The target is a bacterial DUF4157 domain-containing protein.

Target sequence: MIIVLHALLKNTKISAITLFPLIILRTRALRSDSELITHEKIHLRQQLELLIVFFYIWYVVEYYYHFFRLKNPYKAYKAISFEREAYAMEHDPNYLATRKLWSFWNYMG

Starting minibinder sequence: SIFEEAAARRRAKGEKVAESGLERIVLEQLFIIMEFLRRQGISEEILVEILEASIEAMSSPEFKQMEEDVAN

In silico complex, binder last:
């Protein structure tokens, strides 16, 4: 379910967050950004298959692992397996129909 | 009290009170996140909106499909 909560995100650089079962957008205009929406829908599937809690734990562990290696917050963020999957496949609106369970595993490393 | 309010709304709609494992996980994480956001100064109005949207989403056909996928 997609909702717009500008007040939640207005003081951040974040355009959207996925909080299972919600996709929360900063602005109404972002509803038309199909790649952003697909990106966040991939995160819904990742959260579901990891029972939500393990997704957040793994996300934080991977972030700091890459942050220690790369010493750059943006590069660390982009190196996270969940984000690499989402960015690689956000252009394909049909990806979610054929996505295999645990597909983020292919982006580890 | 937020969970009590959510349960009362579900009873008012005539829904079964029994929660699935996925619904329980969502509600537990929602509680933690809402407490975190409250500490960050997020208004109660915004927190209620997040809670209401989450409850509505858990009644959707998409969510029920996800429940079936997890059960299998």
């Amino acid at each position: 379910m997609i909702i717009v909560l500008h007040a939640l995100l207005k003081n951040t650089k974040i355009s959207a967050i996925t909080l299972f079962p919600l996709i929360i957008l900063r602005t109404r205009a972002l509803r038309s950004d199909s790649e952003l929406i697909t990106h966040e829908k991939i995160h819904l599937r990742q959260q579901l298959e990891l029972l939500i809690v393990f997704f957040y734990i793994w996300y934080v562990v991977e972030y700091y692992y890459h942050f220690f290696r790369l010493k750059n917050p943006y590069k660390a963020y982009k190196a996270i397996s969940f984000e690499r999957e989402a960015y690689a496949m956000e252009h394909d609106p049909n990806y979610l129909a054929t996505r295999k369970l645990w597909s983020f595993w292919n982006y580890m490393g | 009290s937020i969970f009590e309010e959510a349960a009362a709304r579900r009873r008012a709609k005539g829904e079964k009170v029994a929660e699935s494992g996925l619904e329980r996980i969502v509600l537990e994480q929602l509680f933690i996140i809402m407490e975190f956001l409250r500490r960050q100064g997020i208004s109660e109005e915004i927190l209620v909106e997040i809670l209401e949207a989450s409850i509505e989403a858990m009644s959707s056909p998409e969510f029920k499909q996800m429940e079936e996928d997890v059960a299998n």

Every structure here is predicted, and every binding outcome is computed from those structures rather than measured.

The first design is Gln29Asn/Phe63Tyr. In the starting binder, Gln29 on helix 2 rests against target Ile52 and Val53, and Phe63 on helix 4 against target Phe20 and Pro21. Binding rises, according to the model. Asn29 adds target Leu51, while Tyr63 keeps only Phe20. Binder Leu30 gains target Leu19, and binder Ile32 and Ile33 gain target Val53, although some contacts elsewhere lapse. The shorter amide may let helix 2 settle closer, but neither mutation is tested alone. This design becomes the parent.

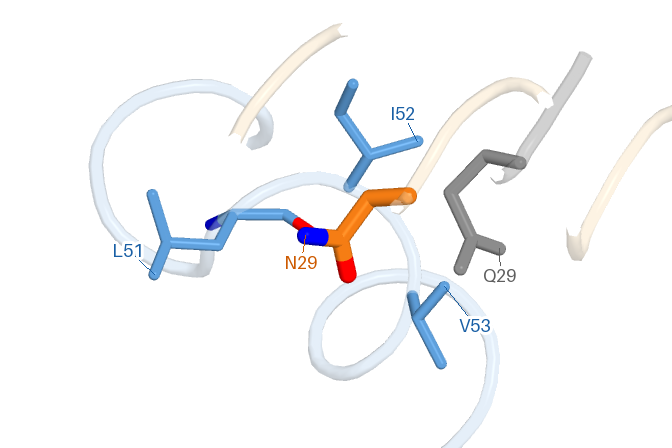
Gln29Asn beside target Leu51, Ile52 and Val53, with the old side chain gray, the new one orange and target residues blue. The close-ups each come from a single predicted structure, whose polar contacts are dashed; the text counts only contacts that most of the models share.

Ala12Glu/Phe31Leu changes positions on helices 1 and 2 that have no lasting contact with the target. It leaves a stronger predicted binder and is carried forward. Neither new residue reaches the target, but binder Tyr63 now lies against target Pro21 and hydrogen-bonds to the backbone of Met1 and Pro21. The benefit is presumably indirect, perhaps through the way the helices sit together.

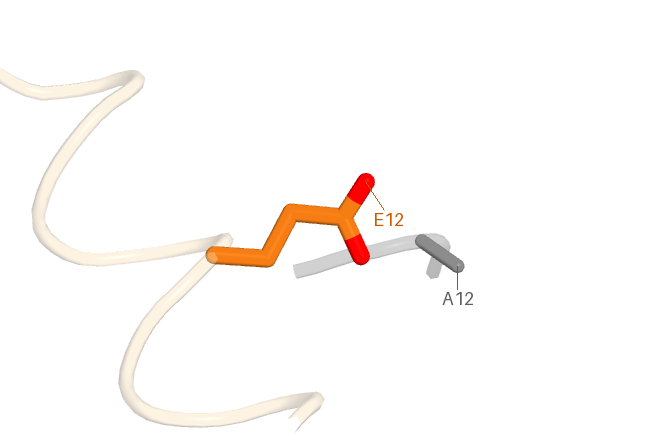
Ala12Glu, with the old binder laid onto the new pose and no target residue near enough to draw.

Leu30Met/Ser54Trp replaces a helix 2 leucine touching target Leu19 and a helix 3 serine touching target Pro21. In this variant, predicted recognition of the target is far poorer. Trp54 spreads over target Leu19, Pro21 and Leu22 and hydrogen-bonds to the Phe20 backbone, but Met30 makes no stable contact, and binder Ile32 and Ile33 leave target Val53. The bulky indole may win its contacts at the expense of helix 2.

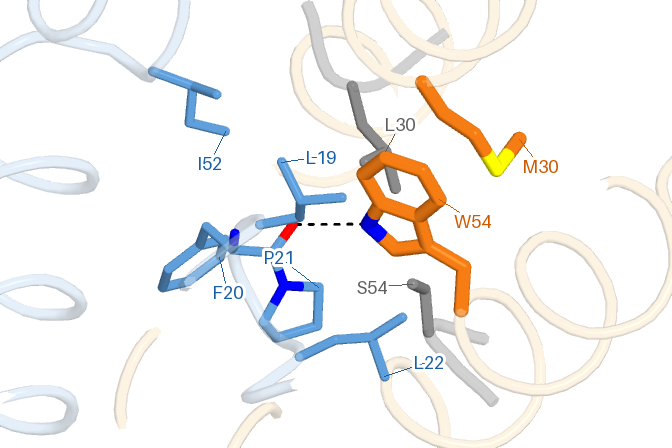
Ser54Trp and Leu30Met with target Leu19, Phe20, Pro21, Leu22 and Ile52.

Val70Ala trims a helix 4 residue that sits against target Leu48. The mutation weakens predicted affinity. Ala70 still touches Leu48, but a lone methyl group probably buries less of that leucine than branched valine does.

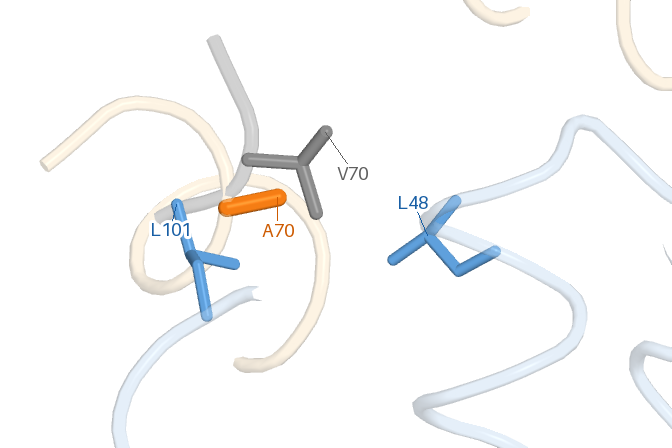
Val70Ala with target Leu48 and Leu101.

Val70Trp puts a large ring at the same contact with target Leu48. Computed binding is much weaker. Trp70 keeps Leu48 without finding another partner, while binder Val26 picks up target Ile52. With both a smaller and a larger residue doing worse, the site seems to suit a mid-sized hydrophobic group, and Val70 stays.

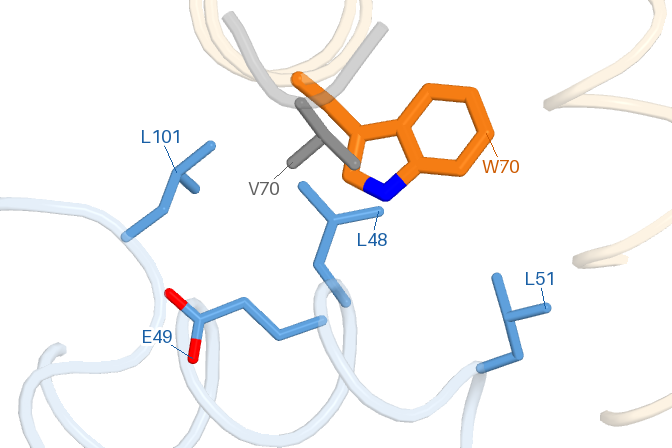
Val70Trp with target Leu48, Glu49, Leu51 and Leu101.

Asn29Tyr/Met58Phe puts aromatics where Asn29 meets target Leu51, Ile52 and Val53, and where Met58 on helix 3 meets target Pro21. It yields a binder expected to grip far less firmly than the parent. Tyr29 keeps Ile52 but turns toward target Leu19 and Phe20, hydrogen-bonding to the latter's backbone, and Phe58 only grazes Pro21. Binder Ile25, Leu30 and Ile32 all lose contacts, which suggests that tyrosine unseats helix 2, though Phe58 may share the blame.

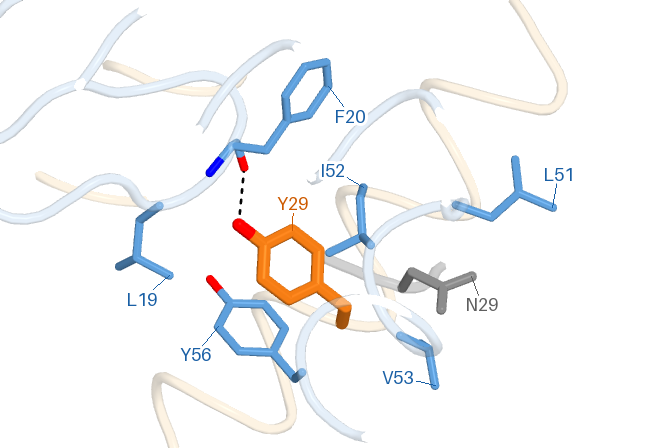
Asn29Tyr with target Leu19, Phe20, Leu51, Ile52, Val53 and Tyr56.

Ile42Tyr/Ala57Trp enlarges a loop residue touching target Leu8 and a helix 3 residue touching target Met1 and Pro21. Modelled binding drops sharply. Tyr42 moves to target Leu5, Trp57 keeps the alanine's partners, and the whole binder shifts, taking its Ile25 and Asn29 off target Leu51. A likely reading is that one or both rings cannot fit in the parent's arrangement.

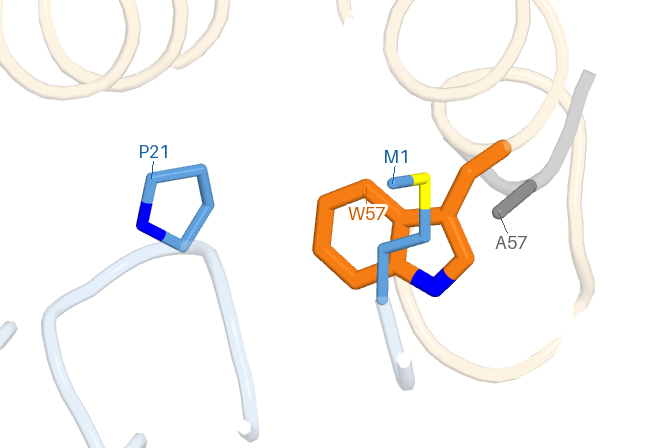
Ala57Trp with target Met1 and Pro21, the old binder laid onto the new pose.

Glu67Ile replaces a helix 4 glutamate that only brushes target Leu48. It leaves the design about as good a binder in the prediction, and the parent is kept. Ile67 makes a fuller hydrophobic contact with Leu48, but binder Tyr63 loses its hydrogen bonds to the target backbone and binder Met58 leaves target Pro21. The gains and losses may simply cancel.

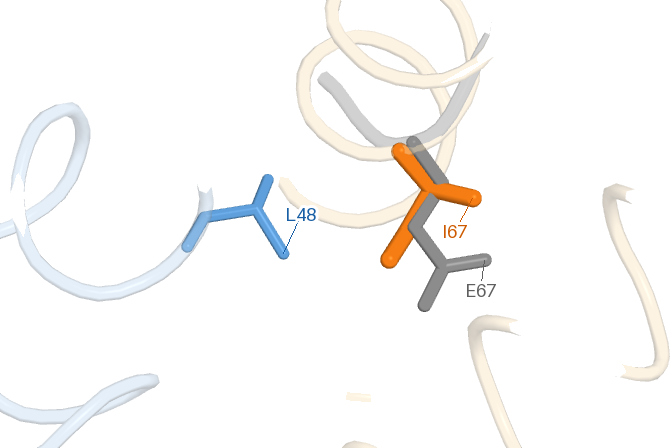
Glu67Ile with target Leu48.

Leu22Ser/Val26Phe/Leu30Tyr alters successive turns of helix 2, where Leu22 grazes target Leu51, Val26 meets target Phe20 and Leu30 meets target Leu19. Predicted recognition is far poorer in this variant. The binder cannot be placed reliably, so there are no new contacts to interpret. Crowding by the rings is plausible, as is a less stable helix with serine in place of leucine.

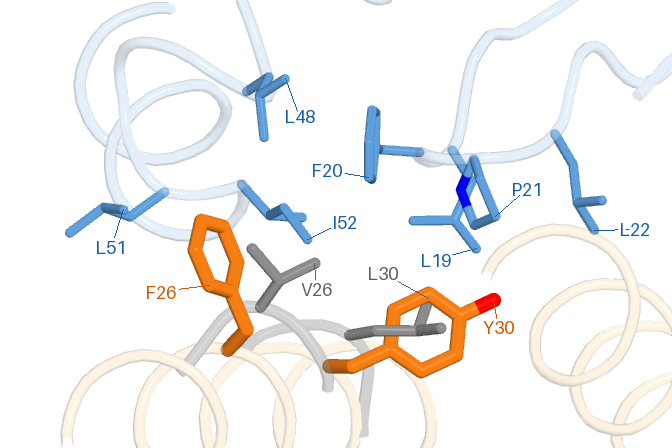
Leu30Tyr and Val26Phe with target residues including Leu19, Phe20, Leu51 and Ile52.

Ile2Arg changes a residue at the start of helix 1 that has no persistent target contact. The mutation improves predicted affinity and joins the parent. Arg2 does not engage the target either, so the contacts do not explain the gain. A charged side chain may suit this position better if it faces solvent.

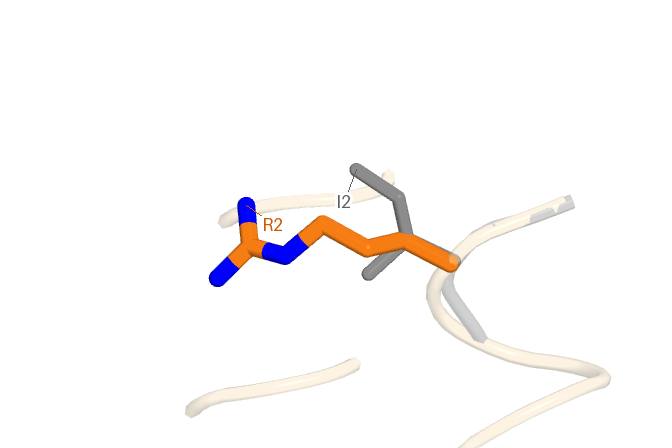
Ile2Arg, with no target residue close enough to show.

Ser54Phe/Ser60Asp/Ala71Glu combines a change at Ser54, which in this parent touches target Pro21 and Leu22, with new acids at noncontacting positions in a loop and helix 4. Computed binding is much weaker. No trustworthy bound arrangement emerges, and this design cannot separate the effect of the ring from that of the added charge.

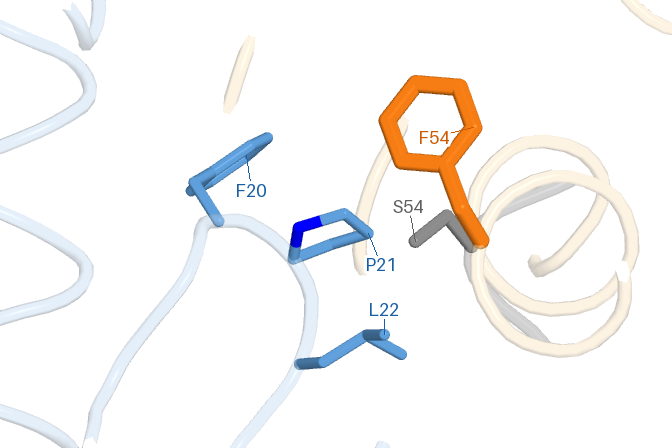
Ser54Phe with target Phe20, Pro21 and Leu22.

Arg10Leu/Ser54Phe/Ser60Asp makes the same two serine replacements alongside one at Arg10, a helix 1 residue outside the interface. The resulting binder is expected to hold the target less firmly than the parent. Phe54 adds target Leu19 to the serine's partners, while Leu10 and Asp60 make no stable contact. Binder Leu30 trades target Leu19 for Ile52, and binder Met58 loses target Pro21, so the ring may be displacing its own neighbors.

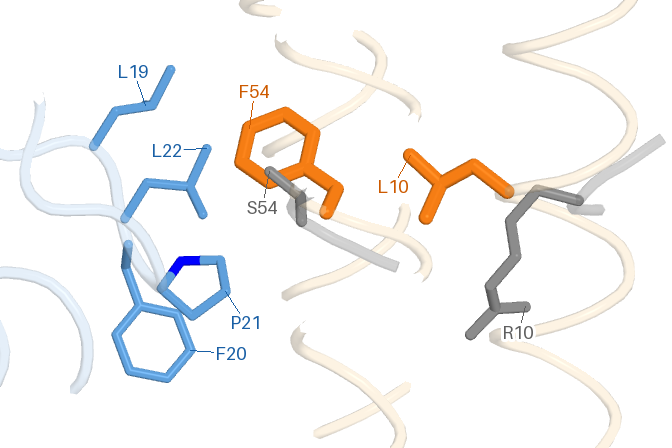
Ser54Phe and Arg10Leu with target Leu19, Phe20, Pro21 and Leu22.

Ser54Phe/Ser60Asp/Glu67Ile pairs those serine replacements with a change to the glutamate at the edge of target Leu48. Binding drops in the model. Ile67 covers target Phe20 and Leu48 and Asp60 skims target Met1, but Phe54 holds only target Pro21, which binder Met58 again loses. Suspicion falls on Phe54 or Asp60, the mutations common to these three designs.

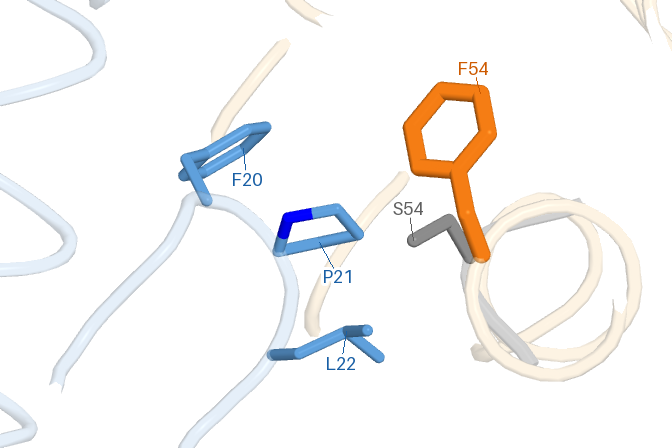
Ser54Phe beside target Phe20, Pro21 and Leu22.

Ser54Met/Met58Leu/Val70Phe changes two helix 3 residues that share target Pro21, along with the valine on target Leu48. It leaves a weaker predicted binder. Met54 spans target Leu19, Pro21 and Leu22, Leu58 keeps Pro21, and Phe70 adds target Glu49. However, binder Asn29, Leu30 and Ile50 lose target Leu51, Leu19 and Ile24, respectively. Extra bulk again appears to disturb the fit elsewhere.

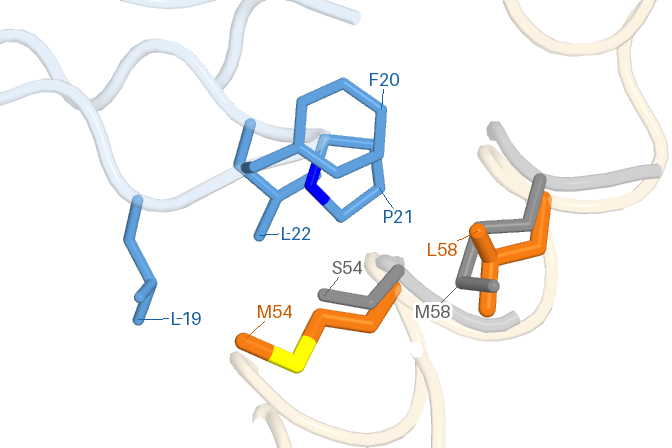
Ser54Met and Met58Leu with target Leu19, Phe20, Pro21 and Leu22.

Arg24Glu/Ser60Asp/Glu67Ile reverses a charge on helix 2 and repeats two earlier mutations. Of the old residues, only Glu67 reaches the target, lightly, at Leu48. Predicted recognition is better, and this variant becomes the parent. Ile67 lies across target Phe20 and Leu48, Asp60 skims target Met1, and Glu24 has no steady partner. Binder Asn29 gains a hydrogen bond to the target Val53 backbone, and binder Glu62 meets target Lys41. Since Glu67Ile alone is neutral in an earlier parent, the gain may depend on the combination, with the added acids perhaps complementing a target rich in lysine and arginine.

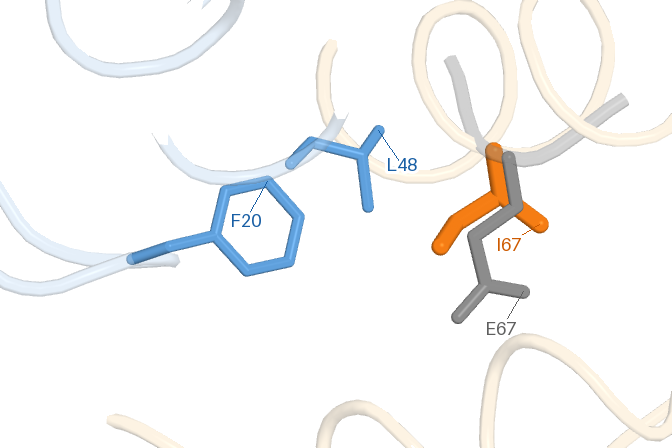
Glu67Ile with target Phe20 and Leu48.

Asn29Glu/Met66Leu/Ile67Met changes the asparagine on target Leu51, Ile52 and Val53, the helix 4 methionine on target Phe20, Leu44 and Arg45, and the isoleucine on target Phe20 and Leu48. Together they greatly weaken predicted affinity. Glu29 keeps the backbone hydrogen bond but loses Leu51, Leu66 loses Phe20, and Met67 retains both partners. Binder Ile25, Ile32 and Ile33 also shed contacts. Burying a carboxylate among hydrophobic residues is a likely cost, though it is not isolated here.

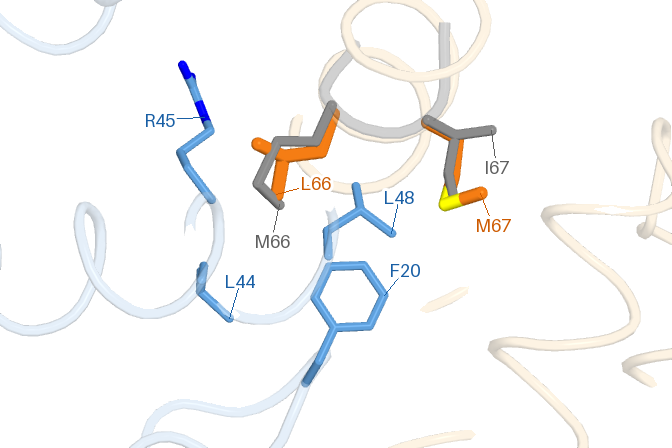
Met66Leu and Ile67Met with target Phe20, Leu44, Arg45 and Leu48.

Ser54Phe now comes alone, replacing a serine that rests on target Pro21. Computed binding is weaker. The ring finds no partner beyond Pro21, while binder Asn29 loses its hydrogen bond to target Val53 and binder Glu62 stops packing against target Lys41. Bulk here probably nudges the binder out of its best fit, in keeping with every other design that enlarges this position.

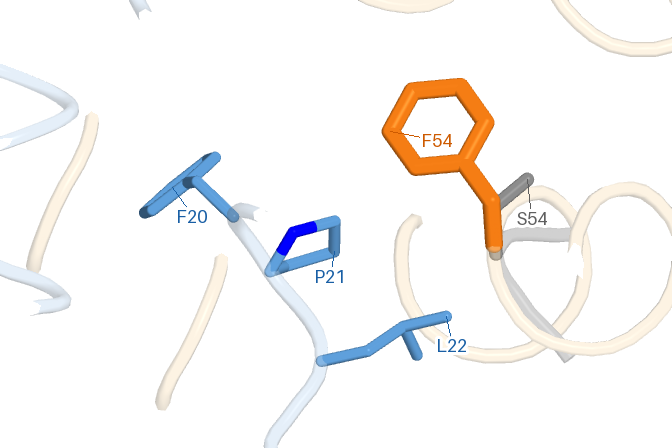
Ser54Phe next to target Phe20, Pro21 and Leu22.

The best design overall is Ile2Arg/Ala12Glu/Arg24Glu/Gln29Asn/Phe31Leu/Ser60Asp/Phe63Tyr/Glu67Ile. It is predicted to bind far better than the starting binder, and its interface is modelled with confidence.

Final sequence: SRFEEAAARRREKGEKVAESGLEEIVLENLLIIMEFLRRQGISEEILVEILEASIEAMSDPEYKQMIEDVAN

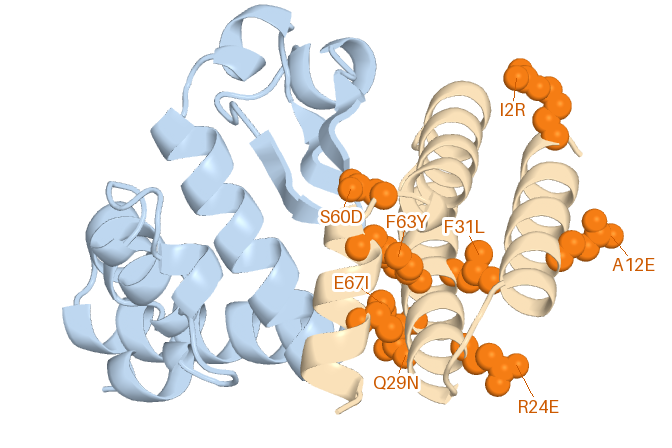
The final complex, with the target pale blue, the binder pale orange and side chains that differ from the start as orange spheres.

The predictions favor a broad hydrophobic face of modestly sized side chains across three binder helices. On helix 2, aliphatic Ile25, Val26, Leu30, Ile32 and Ile33 cover target Leu19, Phe20 and Leu51 through Val53. Among them, the short, neutral Asn29 hydrogen-bonds to the target backbone. Binder Ile42, Ile46 and Ile50 cover target Leu5, Ala7, Leu8 and Ile24, while the small Ala53, Ser54 and Ala57 seem to let helix 3 lie close to target Met1, Ile3, Pro21 and Leu22. On helix 4, Tyr63, Met66 and Ile67 surround target Phe20, Val70 suits target Leu48, and acidic Glu62 forms salt bridges with target Lys41 and Arg45.

The predictions argue most directly against phenylalanine at binder position 54 and against alanine or tryptophan at 70. Combined mutations also cast doubt on other large residues at 54, aromatics at 26, 29, 30, 42, 57 and 58, and a charge at 29. Positions outside the interface are worth varying, as Ile2Arg shows. Within it, the modelled preference is for side chains that preserve their neighbors' contacts, even when a larger one would touch more of the target.